Client: How do you grip a site made of exposed strand edges and greasy side chains, bordered by acidic residues? The target is an S24 family peptidase from an unclassified Rickettsia, and I have an 87-residue minibinder.

Target sequence: MIVDKSLPPTNNKIVIAVINNEFTVKRLKFINDEAYLMPENKDFPPTKIENGTYIWGVVTSVIQQF

Starting binder: MSRFRIRSVEIAPYRDDNGRRGFVALVDAKVTLPRPGRPDRYEETELVFVNVIGRPRLSRRRVRRYKRLGRRLARRSFRALAREREQ

Computed backbone of the complex, before any changes:
Amino acid sequence: MIVDKSLPPTNNKIVIAVINNEFTVKRLKFINDEAYLMPENKDFPPTKIENGTYIWGVVTSVIQQF
Amino acid sequence: MSRFRIRSVEIAPYRDDNGRRGFVALVDAKVTLPRPGRPDRYEETELVFVNVIGRPRLSRRRVRRYKRLGRRLARRSFRALAREREQ
């Protein structure tokens, strides 16, 4: 993954986030003007962006190596 | 011409969407690349190359190994991106 930290995080972007001091990859969604980090696994709830959670950077490219 | 200069390498804890833990290598680099869609226009920018490295425990020796792997993977990703944008 390639990240440009100068890019603003906007709706539907894939982002690198920090949740309780752990890095993770999420899709950013705005629901009722509130920002949520959406997991790929439906068995896990979305994470609201608030205390202890922040967006670290926007993913601009995903390079596959075979 | 495309250029790649590493500024720092960090190893940090990672958690995937299934709750599984691992580590990421964060390679911060100054790069010179064509703008997206503009193969004749080179710009200098700062990018972070992020690669998941899966082992549950970390030690000083493993941190050094992970940093070397992170630098290698970042260089490969940079070369692939540069090729794509120079077309």

Consultant: Strand edges offer backbone hydrogen bonds, nonpolar patches need cover, and acids invite positive partners. Your binder's first strand pairs with target F23 and its third with target M1 and V3, while its helix reaches target I2 and I63. All structures and outcomes here are computed predictions about the interface, not measurements. Each design is compared with the best so far, the parent sequence.

Client: What do Y14D, V24Q, F49M and R76W do?

Consultant: Y14 lies against target F23 and T24, V24 against F23, and F49 against target I2; R76 has no steady partner. The combination is predicted to be severely damaging, with no reliable bound arrangement. Placing polar groups beside F23 may be costly, but no single mutation can be blamed.

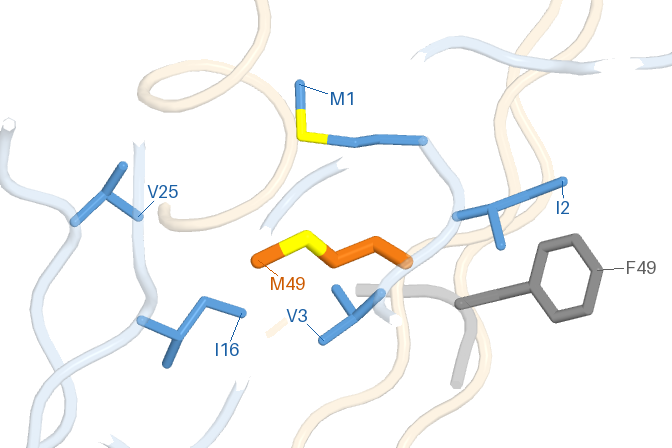
F49M near target M1, I2 and V3, with the old side chain gray, the new one orange and target residues blue. Dashes in these pictures mark polar contacts in a single prediction; only those that persist from model to model count as bonds in the text.

Client: And A12V, L26V and L47V?

Consultant: A12 touches target F23, L26 spans target F23 and W56, and L47 covers target I2 and D4. Predicted binding is weaker. V12 and V26 keep those partners, but V47 only grazes I2, and binder V48 loses target K5. Valine may be too short at 47.

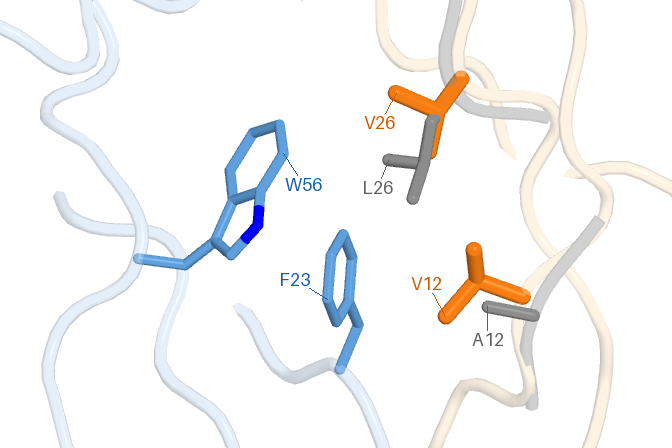
L26V and A12V beside target F23 and W56.

Client: How about A12S, L47Q and A80S?

Consultant: A12 meets target F23, L47 meets target I2 and D4, and helical A80 skims target I63. This is predicted to be damaging. S12 and S80 contact much the same surface, but Q47 retains only I2, which binder L81 loses. A polar amide probably covers isoleucine less well than leucine does.

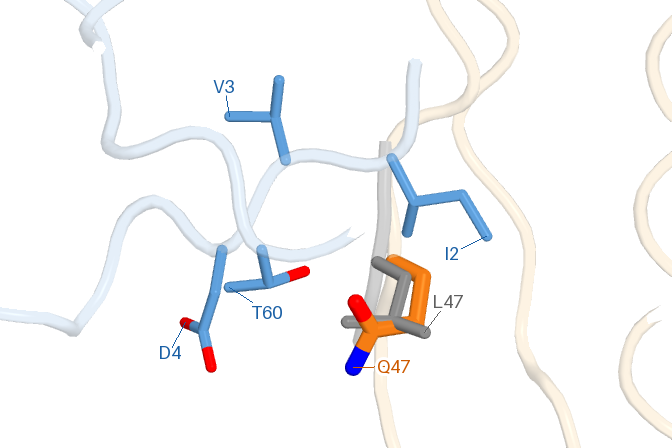
L47Q with target I2, V3 and D4.

Client: What about Y14V, D17I and L47W?

Consultant: Y14 rests on target F23 and T24, and L47 on target I2 and D4. D17, in a loop, forms a salt bridge with target K26, touches target P39 and hydrogen-bonds to the target's E40 backbone. Predicted binding is far weaker, and no dependable complex emerges. Isoleucine cannot make those polar bonds, and tryptophan may crowd position 47.

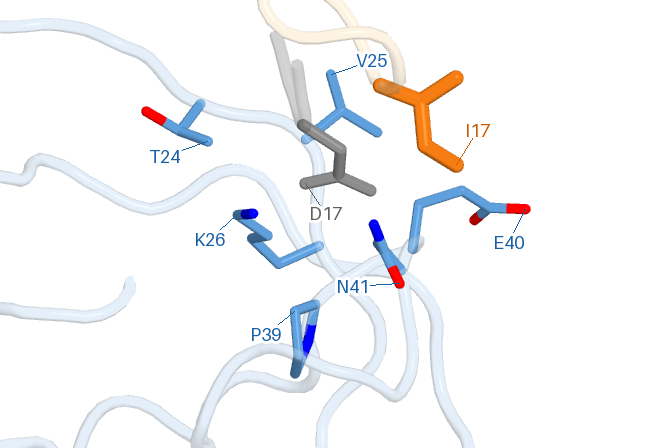
D17I near target K26, P39 and E40.

Client: Suppose we make D17Y, N18R, L26D and E46N?

Consultant: D17 holds target K26 and E40, N18 hydrogen-bonds to target N41, L26 covers target F23 and W56, and E46 brushes target D4. The set is predicted to be damaging. Y17 and R18 make only glancing contacts, D26 loses F23, and N46 still brushes D4. Lost loop bonds and a charge beside aromatic rings could both contribute.

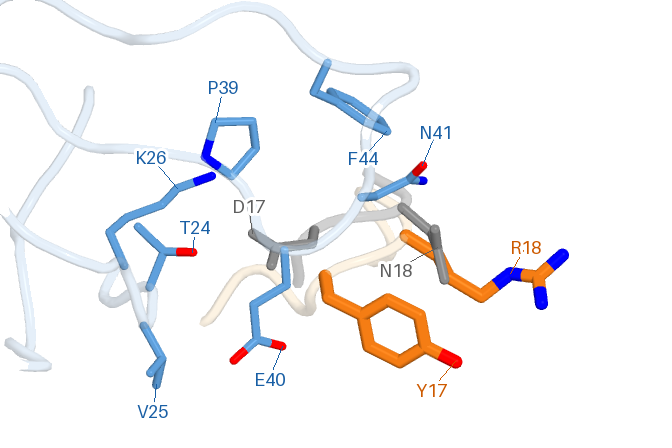
D17Y and N18R near target K26, E40, N41 and F44.

Client: What happens with Y14A, E46D and G54H?

Consultant: Y14 contacts target F23 and T24, E46 grazes target D4, and G54 has no regular partner. These mutations are predicted to be advantageous, and all enter the parent sequence. A14 still touches F23, D46 skims target V3 and D4, and H54 stays unengaged. Binder R21 loses its salt bridge to target E22, so the contacts don't explain the gain, though the tyrosine ring appears dispensable.

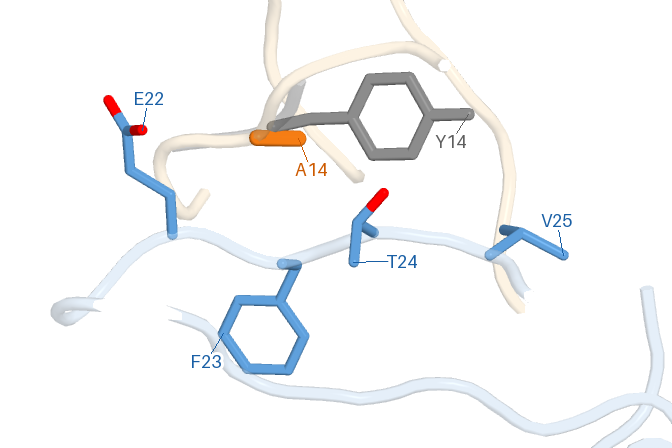
Y14A beside target E22, F23 and T24.

Client: From there, P13K, L47A, F49Y and L81M?

Consultant: P13 makes a backbone bond with target F23. L47 covers target I2 and D4, F49 leans on I2, and L81 now just reaches it. Predicted binding is weaker. K13 keeps the backbone bond and M81 engages I2, but A47 makes little contact and Y49 shifts to target M1. The third strand's thinner cover over I2 is a plausible cause.

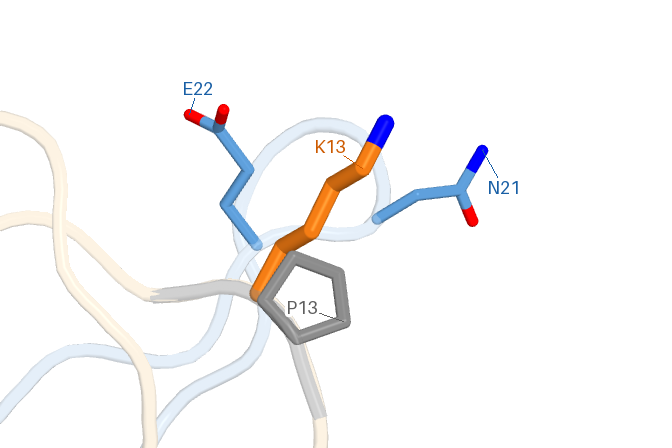
P13K near target N21 and E22.

Client: What do you expect from D28F, T45K, V52F and A80R?

Consultant: D28 and A80 lack steady partners, T45 skims target D4, and V52 skims target M1 and Q65. Predicted binding is stronger, so this becomes the parent sequence. F28 settles against target W56, K45 forms a salt bridge with D4, and R80 lies along target I63; F52 has no lasting contact. Added aromatic packing and charge pairing probably outweigh binder D17's lost bonds to target K26 and E40, although no mutation is isolated.

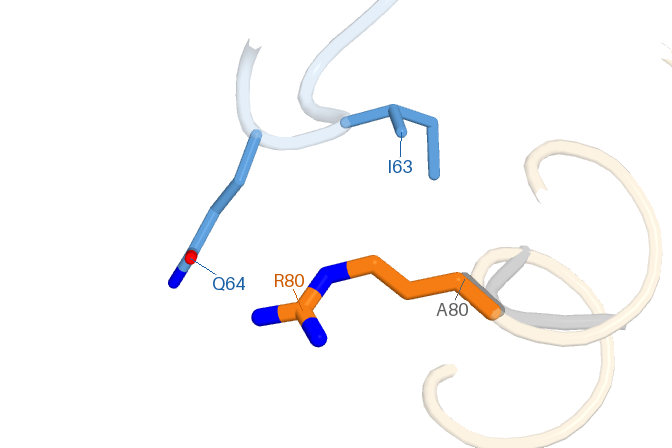
A80R beside target I63 and Q64.

Client: And D17E, F28I, L47Y and L73F?

Consultant: D17 now only brushes the region around target E40, F28 meets target W56, L47 meets target I2 and D4, and L73 has no steady partner. This is predicted to be very damaging. E17 stays peripheral, I28 loses W56, and Y47 keeps only I2. F73 reaches target Q64 and other residues reach target F66, but these additions apparently cannot replace good packing along the strands.

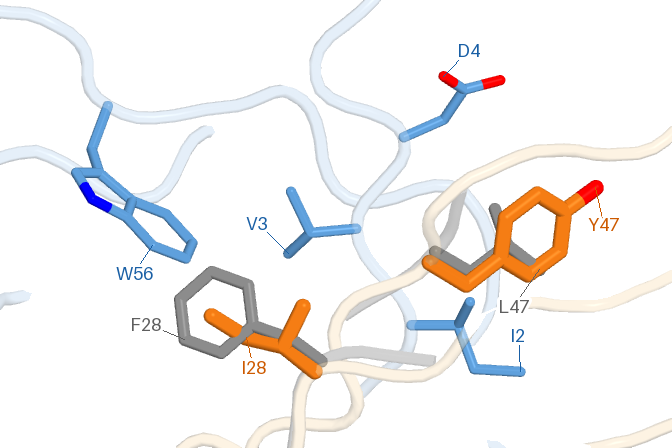
L47Y and F28I with target I2, D4 and W56.

Client: What would R15L, V24A and V50A do?

Consultant: R15 forms a salt bridge with target E22 and bonds through its backbone to target F23 and T24. V24 touches F23, while V50 pairs with target M1 and contacts target I16. Weaker binding is predicted. L15 and A50 preserve strand pairing, but L15's salt bridge is gone and both alanines give up packing. Backbone bonds alone seem insufficient, even with binder R21 now bridging to E22.

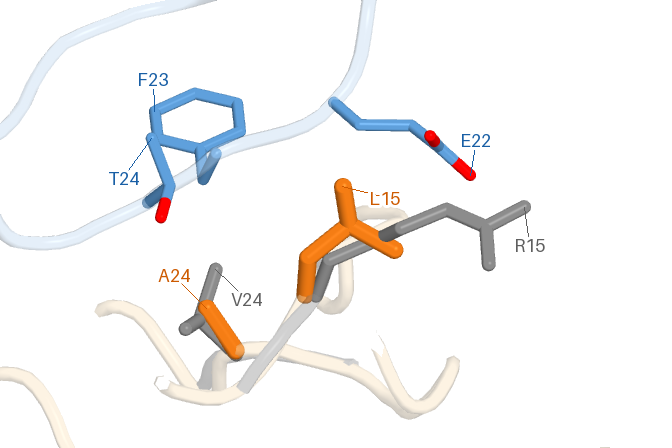
R15L and V24A near target E22, F23 and T24.

Client: How about R15D, L47A, F49W and L81R?

Consultant: R15 pairs with the charge of target E22, and the other three surround target I2. Predicted binding is much weaker, with no trustworthy placement of the binder. Aspartate would be expected to repel E22, while the remaining mutations reshape the cover over I2.

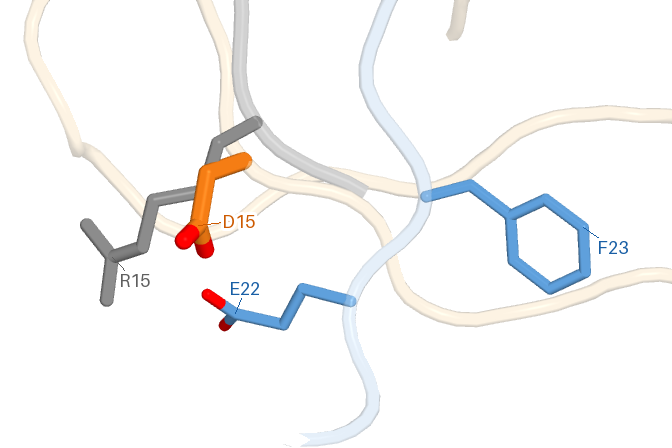
R15D overlaid on the parent's pose, near target E22 and F23.

Client: What about P13M, N18T and F49V?

Consultant: P13 bonds to the backbone of target F23, N18 bonds to target N41, and F49 rests against target I2. The result is predicted to be damaging. M13 preserves its bond, but T18 loses N41 and V49 only grazes target M1 and I2. The shorter side chains probably lack the reach.

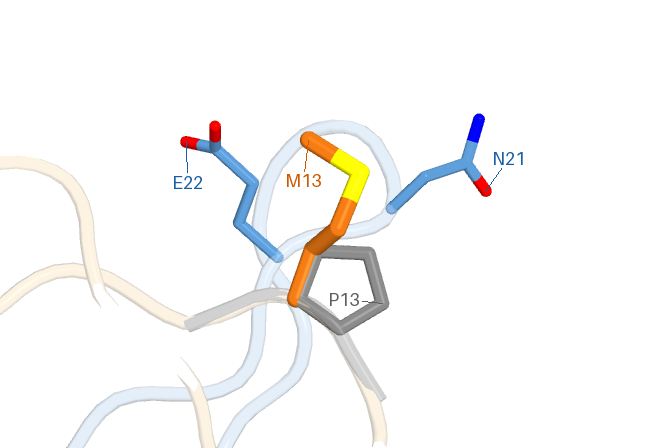
P13M beside target N21 and E22.

Client: And V24M, L26V and L47F?

Consultant: V24 and L26 share target F23, L26 also meets target W56, and L47 covers target I2 and D4. Predicted binding is far weaker. Yet all those partners remain, and M24 adds target T24, so the contacts don't explain it. Shape may matter here beyond simple greasiness.

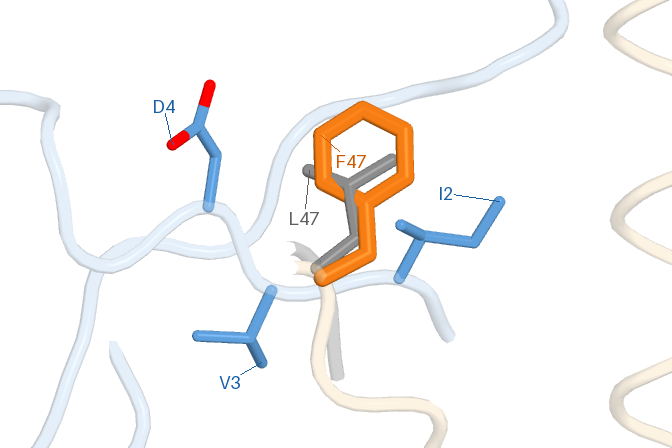
L47F with target I2, V3 and D4.

Client: What happens with R15K, L73K and R80N?

Consultant: R15 bridges to target E22, L73 has no steady partner, and R80 touches target I63. These are predicted to be tolerated, with no clear gain, so the parent stays. K15 keeps the salt bridge and strand pairing, while K73 and N80 make no lasting contact. Either positive side chain seems to serve at 15, and R80's contact looks optional.

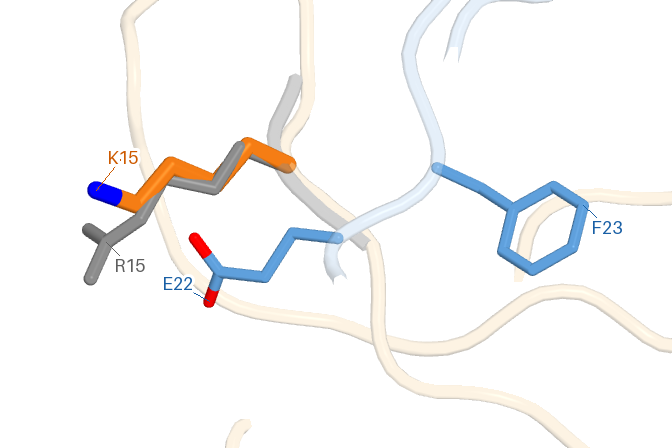
R15K beside target E22 and F23.

Client: How do N18V, G19S and V48M fare?

Consultant: N18 hydrogen-bonds to target N41, G19 skims target F44, and V48 pairs with target V3 while touching target W56. They are predicted to be highly damaging. V18 touches N41 without bonding, and S19 disengages. M48 keeps its partners, but binder L26 loses W56 and binder F49 moves from target I2 to M1. The longer methionine may displace its neighbors.

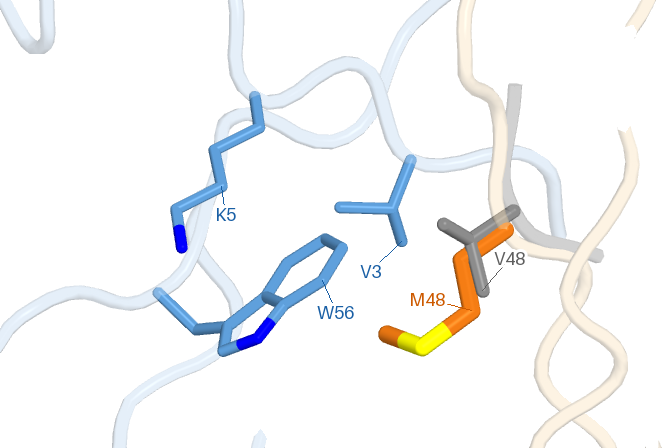
V48M among target V3, K5 and W56.

Client: Suppose we take V50T, R80F and L81A?

Consultant: V50 contacts target M1 and I16, R80 target I63, and L81 target I2. Predicted binding is about the same, and the parent is retained. T50 keeps the backbone bond to M1 and touches I16, F80 meets I63, and A81 only brushes I2. Threonine's valine-like branching probably preserves the fit.

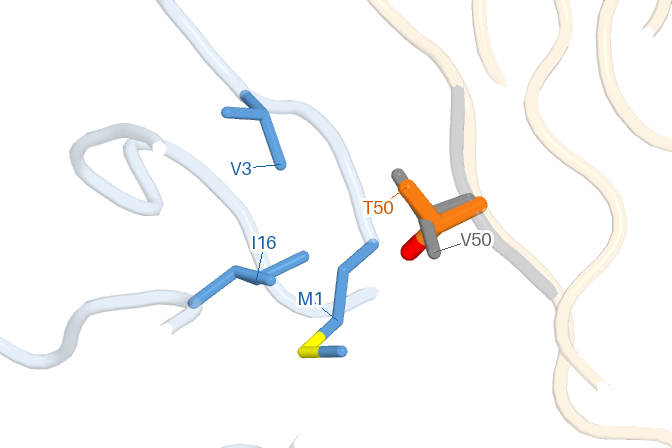
V50T with target M1, V3 and I16.

Client: What about A14E, R15Q, L26I and E84Q?

Consultant: A14 and L26 touch target F23, L26 also reaches target W56, R15 bridges to target E22, and E84 has no regular partner. The set is predicted to be severely damaging, leaving no convincing complex. Adding an acid while removing a positive charge near E22 is a likely problem.

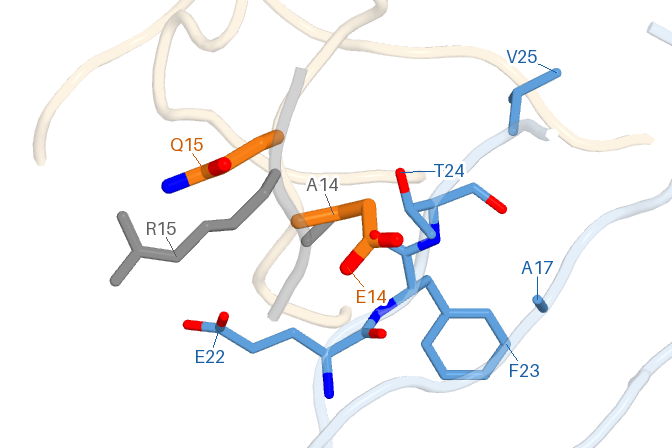
A14E and R15Q overlaid on the parent's pose, near target E22, F23 and T24.

Client: And R21H, R80N, L81K and E84Y?

Consultant: R21 grazes target E22, R80 meets target I63, L81 meets target I2, and E84 lacks a partner. This is predicted to be tolerated, without displacing the parent. H21 hydrogen-bonds to E22, N80 and Y84 are unengaged, and K81 still touches I2, perhaps through its hydrocarbon stem. This end of the helix appears forgiving.

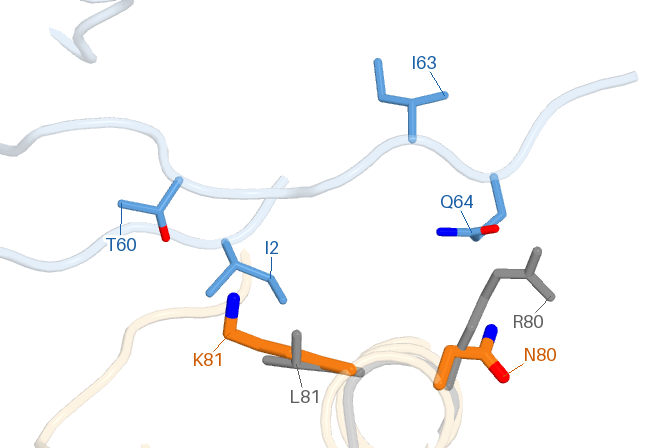
L81K and R80N near target I2, I63 and Q64.

Client: What do D17Y, G19L, R76V and S77F do?

Consultant: D17 and G19 skim the target loop around F44, S77 skims target I63, and R76 has no steady contact. Predicted binding is much weaker. Y17, L19 and F77 engage target E40, F44 and I63 respectively, and V76 stays free. However, binder F49 loses target I2 and binder V50 loses target I16, suggesting that bulk at the margins shifts the central strand contacts.

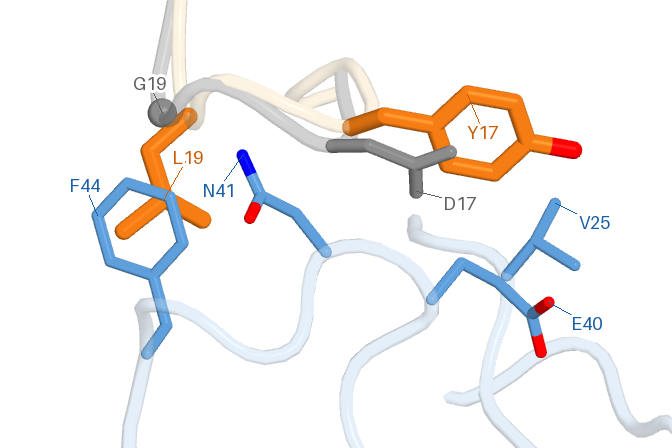
D17Y and G19L near target E40, N41 and F44.

Client: Which design comes out best?

Consultant: The one carrying Y14A, E46D and G54H plus D28F, T45K, V52F and A80R. Its predicted binding is far stronger than the starting binder's, and its interface is modelled with confidence.

Final binder: MSRFRIRSVEIAPARDDNGRRGFVALVFAKVTLPRPGRPDRYEEKDLVFVNFIHRPRLSRRRVRRYKRLGRRLARRSFRRLAREREQ

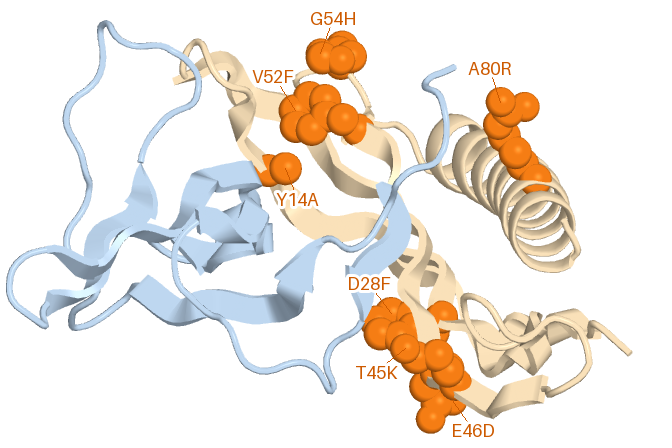
The final complex, with the target pale blue, the binder pale orange and side chains that differ from the start as orange spheres.

Client: So what does this target want?

Consultant: The predictions favor backbone pairing at both strand edges: binder 13 and 15 with target F23, and binder 48 and 50 with target V3 and M1. Around target F23 and W56 they favor fitted nonpolar side chains, namely A12, A14, V24, L26, F28 and V48. Over target I2 they favor L47 and F49; every design replacing either fares worse, though always alongside other mutations. Position 50 accepts valine or threonine.

For polar partners, they favor arginine or lysine at 15 for target E22, lysine at 45 for target D4, and asparagine at 18 for target N41. Helix positions 80 and 81 allow variety. The predictions argue against acids near target E22 and F23, resizing the central nonpolar residues, and adding peripheral bulk at the expense of strand packing.